# Substitutions in a nanobody against an actinomycete acetyltransferase

The target was an acetyltransferase from Actinomycetes.

Target sequence: MTSQHTTAQHAPAQDLSAGLRPAREGDVGALVTLVQRAYRGEGGWTTEAHLVDGHRTDEAEVRQMLADPAVTLLVLEADEALLGCCYTRRDPADADGIHRAELGLFAVDPSAQSRGIGGRLLEAQAELLREAGVDVLVIQVLQSRPELHAWYERHGFTRTGRSVPFAGNVDWLKVSGLGMDIMERPLQPR

Starting nanobody, numbered sequentially along the chain: QVQLQESGGGLVQPGGSLRLSCAASGMTFSLSAMSWVRQAPGEGREWVSGISADGDTTDYADSVKGRFTIARDNVKNTLYLLMDSLKSDDTAVYYCAKDRSLHINSKSLDFASWGQGTQVTVSS

Co-folded model of the target and the binder:
Amino acid sequence: MTSQHTTAQHAPAQDLSAGLRPAREGDVGALVTLVQRAYRGEGGWTTEAHLVDGHRTDEAEVRQMLADPAVTLLVLEADEALLGCCYTRRDPADADGIHRAELGLFAVDPSAQSRGIGGRLLEAQAELLREAGVDVLVIQVLQSRPELHAWYERHGFTRTGRSVPFAGNVDWLKVSGLGMDIMERPLQPR
Amino acid sequence: QVQLQESGGGLVQPGGSLRLSCAASGMTFSLSAMSWVRQAPGEGREWVSGISADGDTTDYADSVKGRFTIARDNVKNTLYLLMDSLKSDDTAVYYCAKDRSLHINSKSLDFASWGQGTQVTVSS
């Protein structure tokens, strides 16, 4: 018996660093669409459609991020389409001198999963923050998303044991009492 | 490890032109502002020009404004400096430098990484 050997070839590694860049004004509409697809659509590892109604963001919020000097909003673009994004916002150093930044709006197009886009965006943010002297990267993760907690743990975050209330419009929550767990990742060498 | 390699220097007569290049590797080029810095013989380093990570913003020292043009190609990971109307005062080693952020921090020489430099000599 001679079967035609179909090699499951990995696509050649795409140089995704060529598409990794800061967001700009021309991206605003596409960013809102990407975020809605990732958070409120039926696919993707960041989806919240079963937990939260409504828009995750809007154009005014994105423009405010672009204008804020403490915010770094990155996109990953390939073939003229945005495949992922995330922002960090640097907070003022707190009373003990620890400088923190908050990671948010982390979205990957569901059709582009398993291509390392999330990791590329995260590491790019971490490197920029390290060079800027930021000590700790912080994320808030919905308590109902253990798979996201595991993903962040694999990327150097640890659970702090602290939680905060859901930060969005509570009228849009599909389950009552949903909170956000705080996770942290050190950015500087020890 | 970040590597920055300049090329394109040489000897030119006053009024001539040169195009410098800086090939970057070991970094995400599209996420760093970049600068050209020069050092004339016996002088300190002088910031010459800078460009934001996305290329939308450029800035120039007064001494070169109108004569030099900075550009970048984020697909080829290359920074350029087109130098026109060269003068003897432009004689220097020219360095490519990587900034610590997305934005030009033009008057500081506190860069994250430096190339080894390329010599530009303008003489009659």

All structures and outcomes here were computed rather than measured, and real binding may differ.

## Ser101Gly

Ser101Gly left the nanobody a stronger predicted binder than the starting design. Ser101, in CDR3, had made no stable contact with the target, whereas Gly101 formed a hydrogen bond from its backbone to target Glu131. Glycine has no side chain and allows unusual backbone angles, which may have let the loop approach the helix carrying that glutamate. This candidate became the working design.

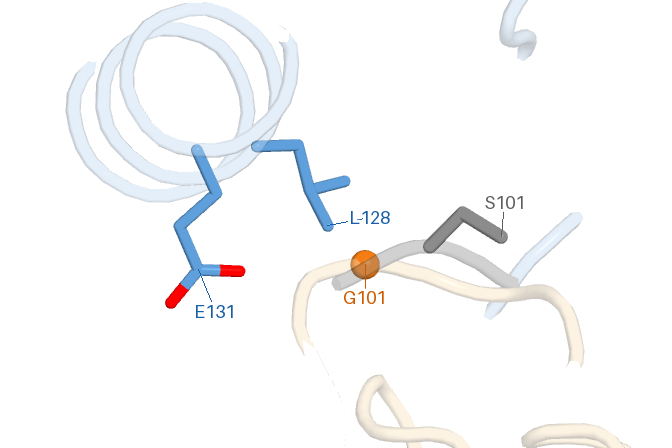
Ser101Gly, with the old residue in gray, the new one in orange, and target Leu128 and Glu131 in blue. Each close-up shows one of several predicted models, with close polar atoms joined by dashes; the text counts only contacts that most of the models share.

## Gly101Leu

The Gly101Leu candidate was compared with the working design, and its predicted binding was far worse. Gly101 had bonded through its backbone to target Glu131, but with leucine there the nanobody could not be placed reliably on the target. A bulky, branched side chain probably hindered the close approach that glycine allowed. Gly101 was kept.

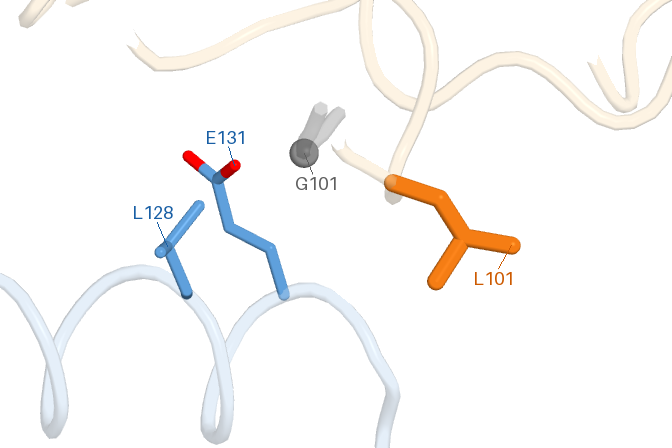
Gly101Leu, shown with target Leu128 and Glu131.

## Lys107Arg

The Lys107Arg candidate was predicted to bind about as well as the working design. Neither lysine nor arginine at this CDR3 position made a lasting contact with the target. Exchanging one positive side chain for another away from the interface apparently changed little, and the substitution was not carried forward.

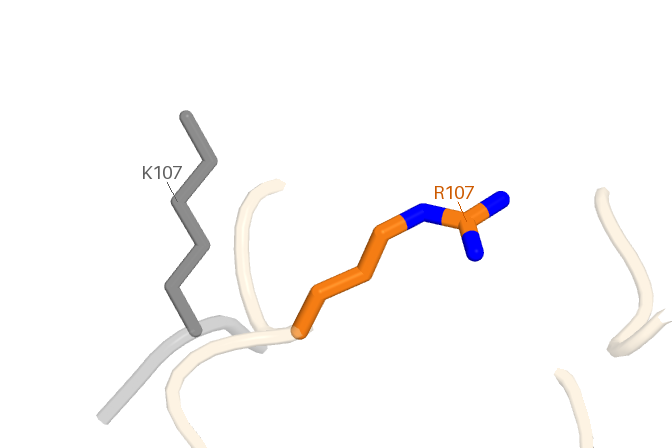
Lys107Arg, with no target residue near enough to be drawn.

## Leu31Asn and Gly101Trp

With Leu31Asn and Gly101Trp, the nanobody ranked far below the working design in predicted binding. Leu31, in CDR1, had rested against target Arg21, Pro22 and Leu74, while Gly101 had bonded to target Glu131. The candidate had no dependable binding orientation. Asparagine put a polar amide where a largely nonpolar patch had been covered, and tryptophan put the largest side chain where there had been none. Either could have been responsible, and neither was kept.

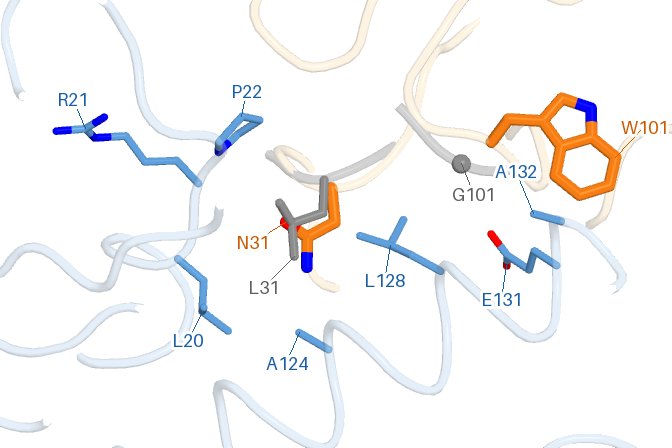
Leu31Asn and Gly101Trp laid onto the working design's pose, near target Arg21, Pro22, Leu128 and Glu131.

## Gly101His and Leu102Met

Weaker binding than the working design's was computed for Gly101His with Leu102Met. His101 lost the backbone hydrogen bond to target Glu131 and only grazed target Ala132. Met102 lay against target Pro22 and Leu128, as Leu102 had, consistent with one hydrophobic side chain standing in for another. The lost bond was therefore the more visible explanation, although a cost from methionine could not be excluded. The working design stayed as it was.

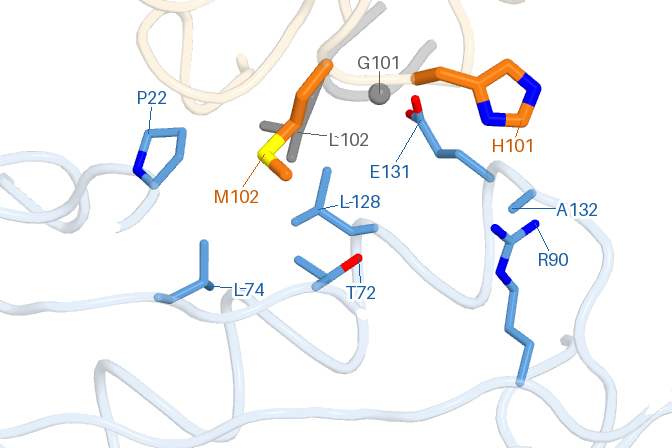
Gly101His and Leu102Met, with target residues including Pro22, Leu128, Glu131 and Ala132.

## Lys98Tyr and Arg100Tyr

Lys98Tyr and Arg100Tyr left the nanobody a far weaker predicted binder than the working design. In CDR3, Lys98 had formed a salt bridge with target Glu131, and Arg100 had lightly touched the same residue. With two tyrosines, no convincing complex emerged. Removing two positive charges beside a carboxylate was a plausible cause, as was the added ring bulk, but the two positions were not tested separately. Both basic residues were retained.

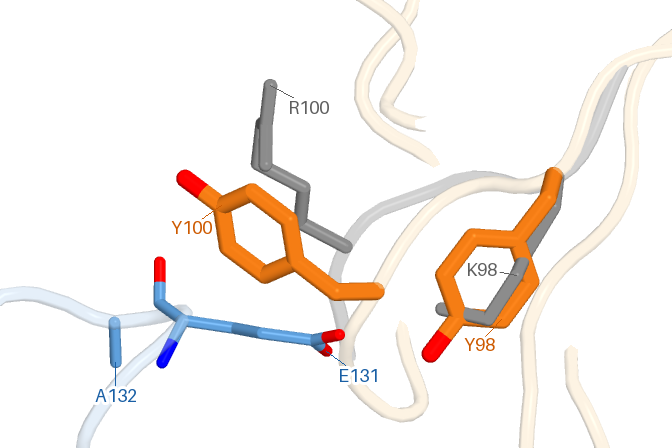
Lys98Tyr and Arg100Tyr laid onto the working design's pose, beside target Glu131 and Ala132.

## Thr28His and Leu31Met

The candidate carrying Thr28His and Leu31Met was set against the working design, and its modelled binding was far worse. In CDR1, Thr28 had only brushed target Ser17 and Leu20, while Leu31 had sat against target Arg21, Pro22 and Leu74. The new complex was too uncertain for its contacts to be read. Methionine is hydrophobic but longer and more flexible than leucine, so it may have fitted poorly, or the polar histidine ring may have been unsuitable near target Leu20. Both substitutions were dropped.

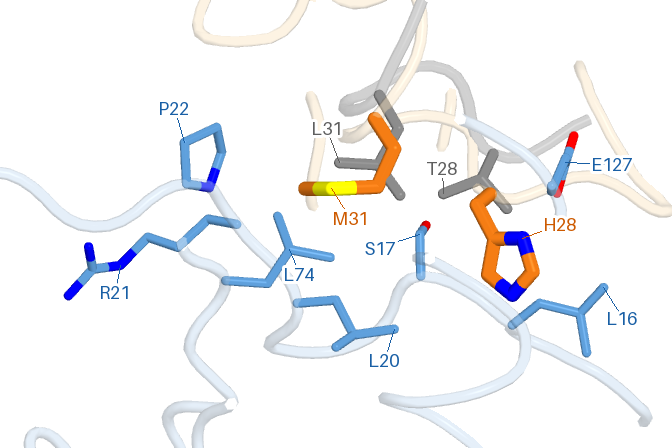
Thr28His and Leu31Met, with target residues including Ser17, Leu20, Arg21, Pro22 and Leu74.

## Leu31Asn and Leu102Glu

With Leu31Asn and Leu102Glu, the nanobody was expected to rank far below the working design as a binder. The two leucines had met target Pro22 from different loops, with Leu31 also reaching target Arg21 and Leu74, and Leu102 reaching target Leu128. No reliable arrangement was found once both were replaced. Burying an amide or a carboxylate against nonpolar side chains strips away water without supplying new hydrogen bonds, which probably explained the result. The leucines stayed.

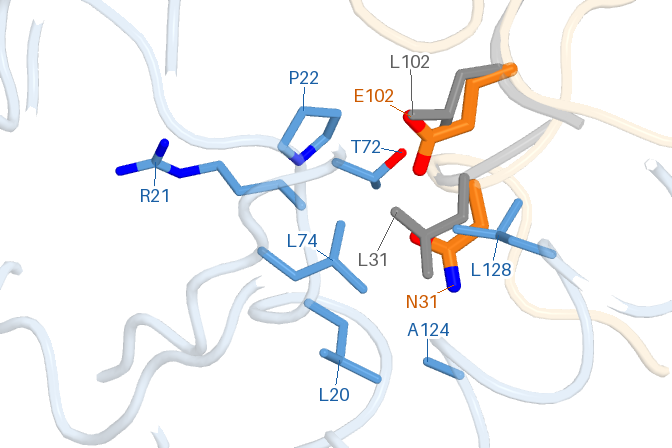
Leu31Asn and Leu102Glu laid onto the working design's pose, near target Arg21, Pro22, Leu74 and Leu128.

## Thr28Phe and Ser30Ala

Far tighter binding than the working design's was computed for Thr28Phe with Ser30Ala. Where Thr28 had only skimmed target Ser17 and Leu20, Phe28 packed against target Leu16 and Leu20 and the target's helical residues Glu123, Ala124 and Glu127. Ala30 gave up the hydrogen bond from Ser30 to the backbone of target Leu20, making only glancing contact with that residue and target Ser17. Between the two substitutions, the backbone of nanobody Phe29 gained a hydrogen bond to target Ser17.

An aromatic ring offers a broad surface to leucines, alanine and the carbon stems of glutamates, so the new packing plausibly outweighed the lost bond. Neither substitution was tested alone, however, and the gain belonged to the pair. Both joined Gly101 in the working design.

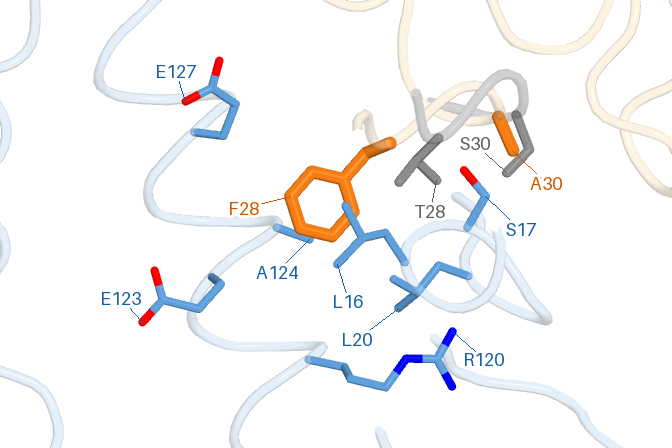
Thr28Phe and Ser30Ala, with target residues including Leu16, Ser17, Leu20, Glu123, Ala124 and Glu127.

## Phe29Leu

Phe29Leu left the nanobody a far weaker predicted binder than the new working design. Leu29 lost the backbone hydrogen bond to target Ser17 and scarcely reached that residue. Its neighbours' contacts shifted too: nanobody Met27 now lay against target Leu16, and Phe28 gained packing and a backbone hydrogen bond with target Ser17. Farther away, Leu31 lost contact with target Pro22, and Gly101 lost its bond to target Glu131.

Such widespread changes suggested that the Phe29 ring supported the shape of CDR1, and through it the seating of the whole nanobody. Phe29 was kept.

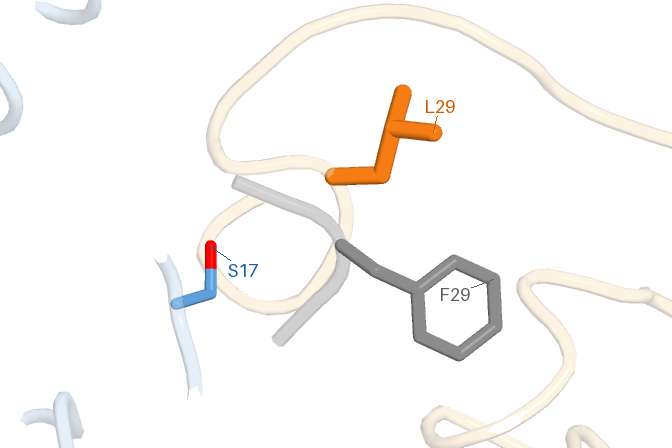
Phe29Leu, shown with target Ser17.

## Phe29Arg and Asp99Tyr

The candidate with Phe29Arg and Asp99Tyr was weighed against the working design, and its computed binding was far worse. Phe29 had bonded through its backbone to target Ser17, while Asp99 in CDR3 had made only marginal contact with target Glu131. The candidate could not be positioned with confidence. A charged, flexible arginine may have disturbed CDR1, in keeping with the sensitivity seen for Phe29Leu, though the effect of Tyr99 remained unresolved. Neither substitution was adopted.

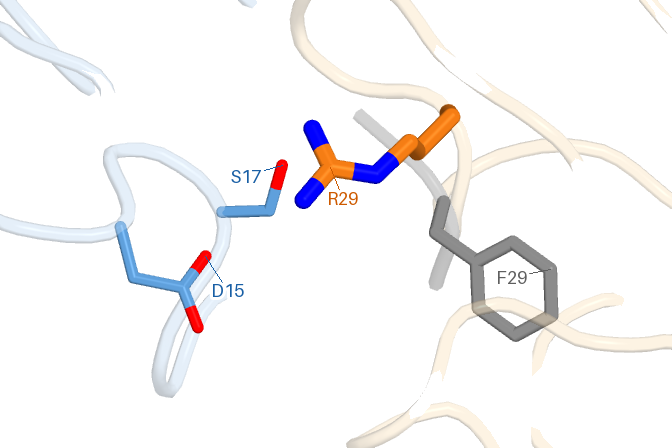
Phe29Arg, shown with target Asp15 and Ser17.

## Ala30Met and Leu31Ile

The candidate with Ala30Met and Leu31Ile was predicted to bind far worse than the working design. Met30 made more contact than Ala30 had, lying against target Ser17 and Leu20 and bonding through its backbone to that serine. Leu31 had covered target Arg21, Pro22, Leu74 and Leu128, whereas Ile31 reached only target Ala124 and Leu128.

Isoleucine branches closer to the backbone than leucine and may have been unable to reach the target's strand residues. Alternatively, the larger Met30 may have displaced its neighbour. The pair was set aside.

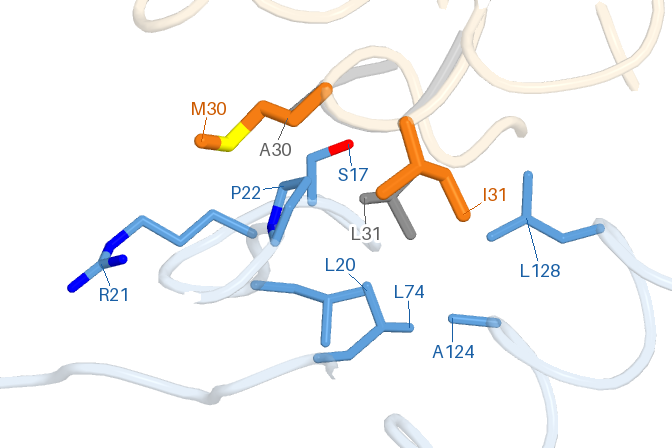
Ala30Met and Leu31Ile, with target Ser17, Leu20, Arg21, Pro22, Leu74, Ala124 and Leu128.

## Phe28Tyr and Ala30Ser

With Phe28Tyr and Ala30Ser, the nanobody ranked above the working design in predicted binding. Tyr28 preserved the ring's contacts with target Leu16, Leu20, Ala124 and Glu127, though not with Glu123. Where Ala30 had made only faint contact, Ser30 recovered the hydrogen bond to the backbone of target Leu20 and added one from its own backbone to target Ser17.

Combining aromatic packing with a small hydrogen-bonding side chain probably accounted for the gain, although the share due to each substitution was unknown. Both were carried into the working design.

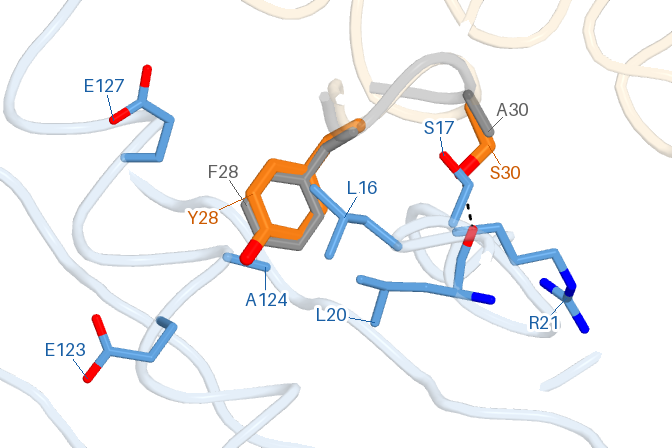
Phe28Tyr and Ala30Ser, with target residues including Leu16, Ser17, Leu20, Ala124 and Glu127.

## Tyr28His and Leu102Asp

Far weaker binding than the working design's was computed for Tyr28His with Leu102Asp. Tyr28 had spanned target Leu16, Leu20, Ala124 and Glu127, and Leu102 had covered target Pro22 and Leu128. Their replacements yielded no trustworthy complex. Histidine is smaller and more polar than tyrosine, and aspartate is short and charged, so both packing sites may have suffered at once. The working design was unchanged.

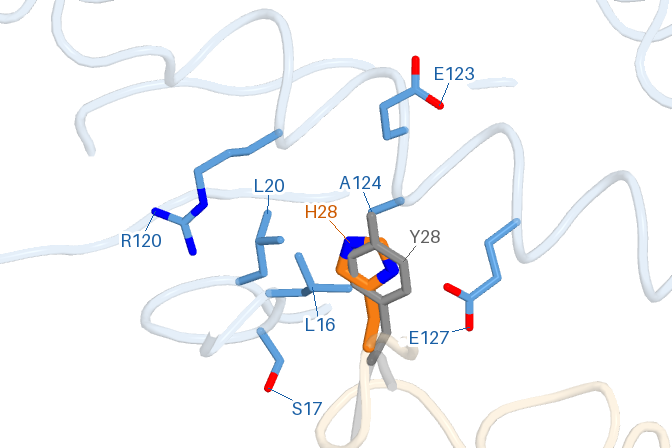
Tyr28His, with target residues including Leu16, Leu20, Ala124 and Glu127.

## Leu31Ser and Gly101Trp

Leu31Ser and Gly101Trp left the nanobody a far weaker predicted binder than the working design. Leu31 had nestled among target Leu20, Arg21, Pro22, Leu74 and Leu128, and Gly101 had held its backbone bond to target Glu131. No well-defined placement was obtained for the candidate. Serine was probably too small and polar to replace leucine, and tryptophan may have crowded the target helix, but these effects could not be separated. Neither substitution was kept.

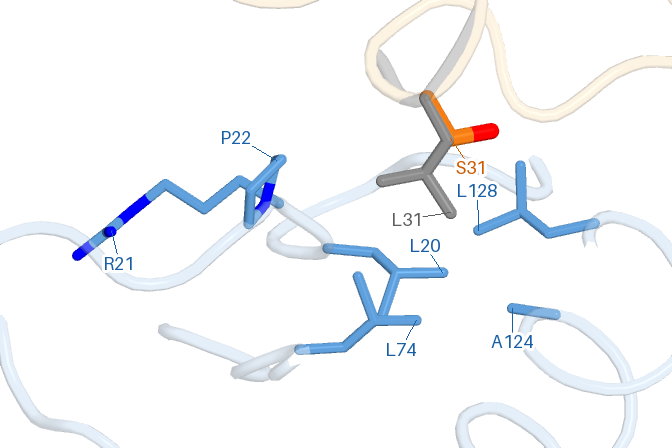
Leu31Ser laid onto the working design's pose, near target Leu20, Arg21, Pro22, Leu74 and Leu128.

## The final design

The best design overall was the working design reached with Phe28Tyr and Ala30Ser. Because position 30 had returned to serine, it differed from the start only by Thr28Tyr and Ser101Gly. It was predicted to bind far better than the starting nanobody, and its interface was modelled with confidence.

Final sequence: QVQLQESGGGLVQPGGSLRLSCAASGMYFSLSAMSWVRQAPGEGREWVSGISADGDTTDYADSVKGRFTIARDNVKNTLYLLMDSLKSDDTAVYYCAKDRGLHINSKSLDFASWGQGTQVTVSS

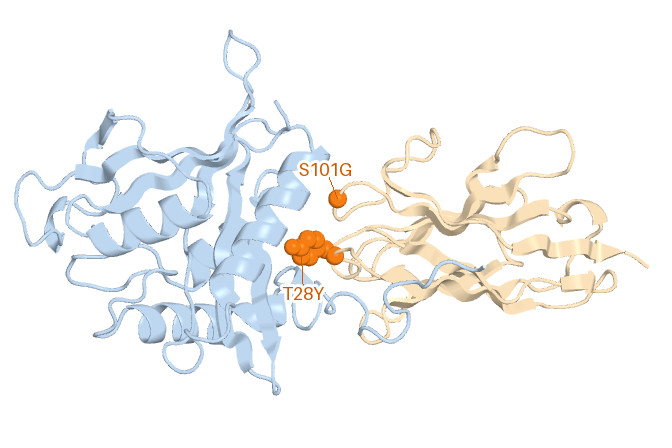
The whole final complex, with the target in pale blue, the nanobody in pale orange, and the side chains that differ from the start as orange spheres.

## What this target wants from a binder

In CDR1, the predictions favored tyrosine or phenylalanine at position 28, bridging target Leu16 and Leu20 and the helix bearing Ala124 and Glu127. They favored phenylalanine at 29, probably to shape the loop that bonded to target Ser17. The best combination had a small hydrogen-bonding serine at 30 and leucine at 31, seated around target Pro22 and Leu74.

In CDR3, they favored hydrophobic leucine at 102 against target Pro22 and Leu128, and three residues converging on target Glu131: Lys98 for a salt bridge, Arg100 for packing and Gly101 for a backbone hydrogen bond. Framework Asn77 also bonded to target Asp15 in the final model, but was never varied.

The predictions disfavored leucine at 29 or 101, each tested alone, and every other residue tried at 101 came with weaker modelled binding than glycine. Paired substitutions gave less direct warnings against polar or charged residues at 31 and 102, histidine at 28, and replacing the positive residues at 98 and 100. Even methionine and isoleucine at 31 appeared only in candidates predicted to bind far worse, suggesting that shape mattered there as well as hydrophobicity.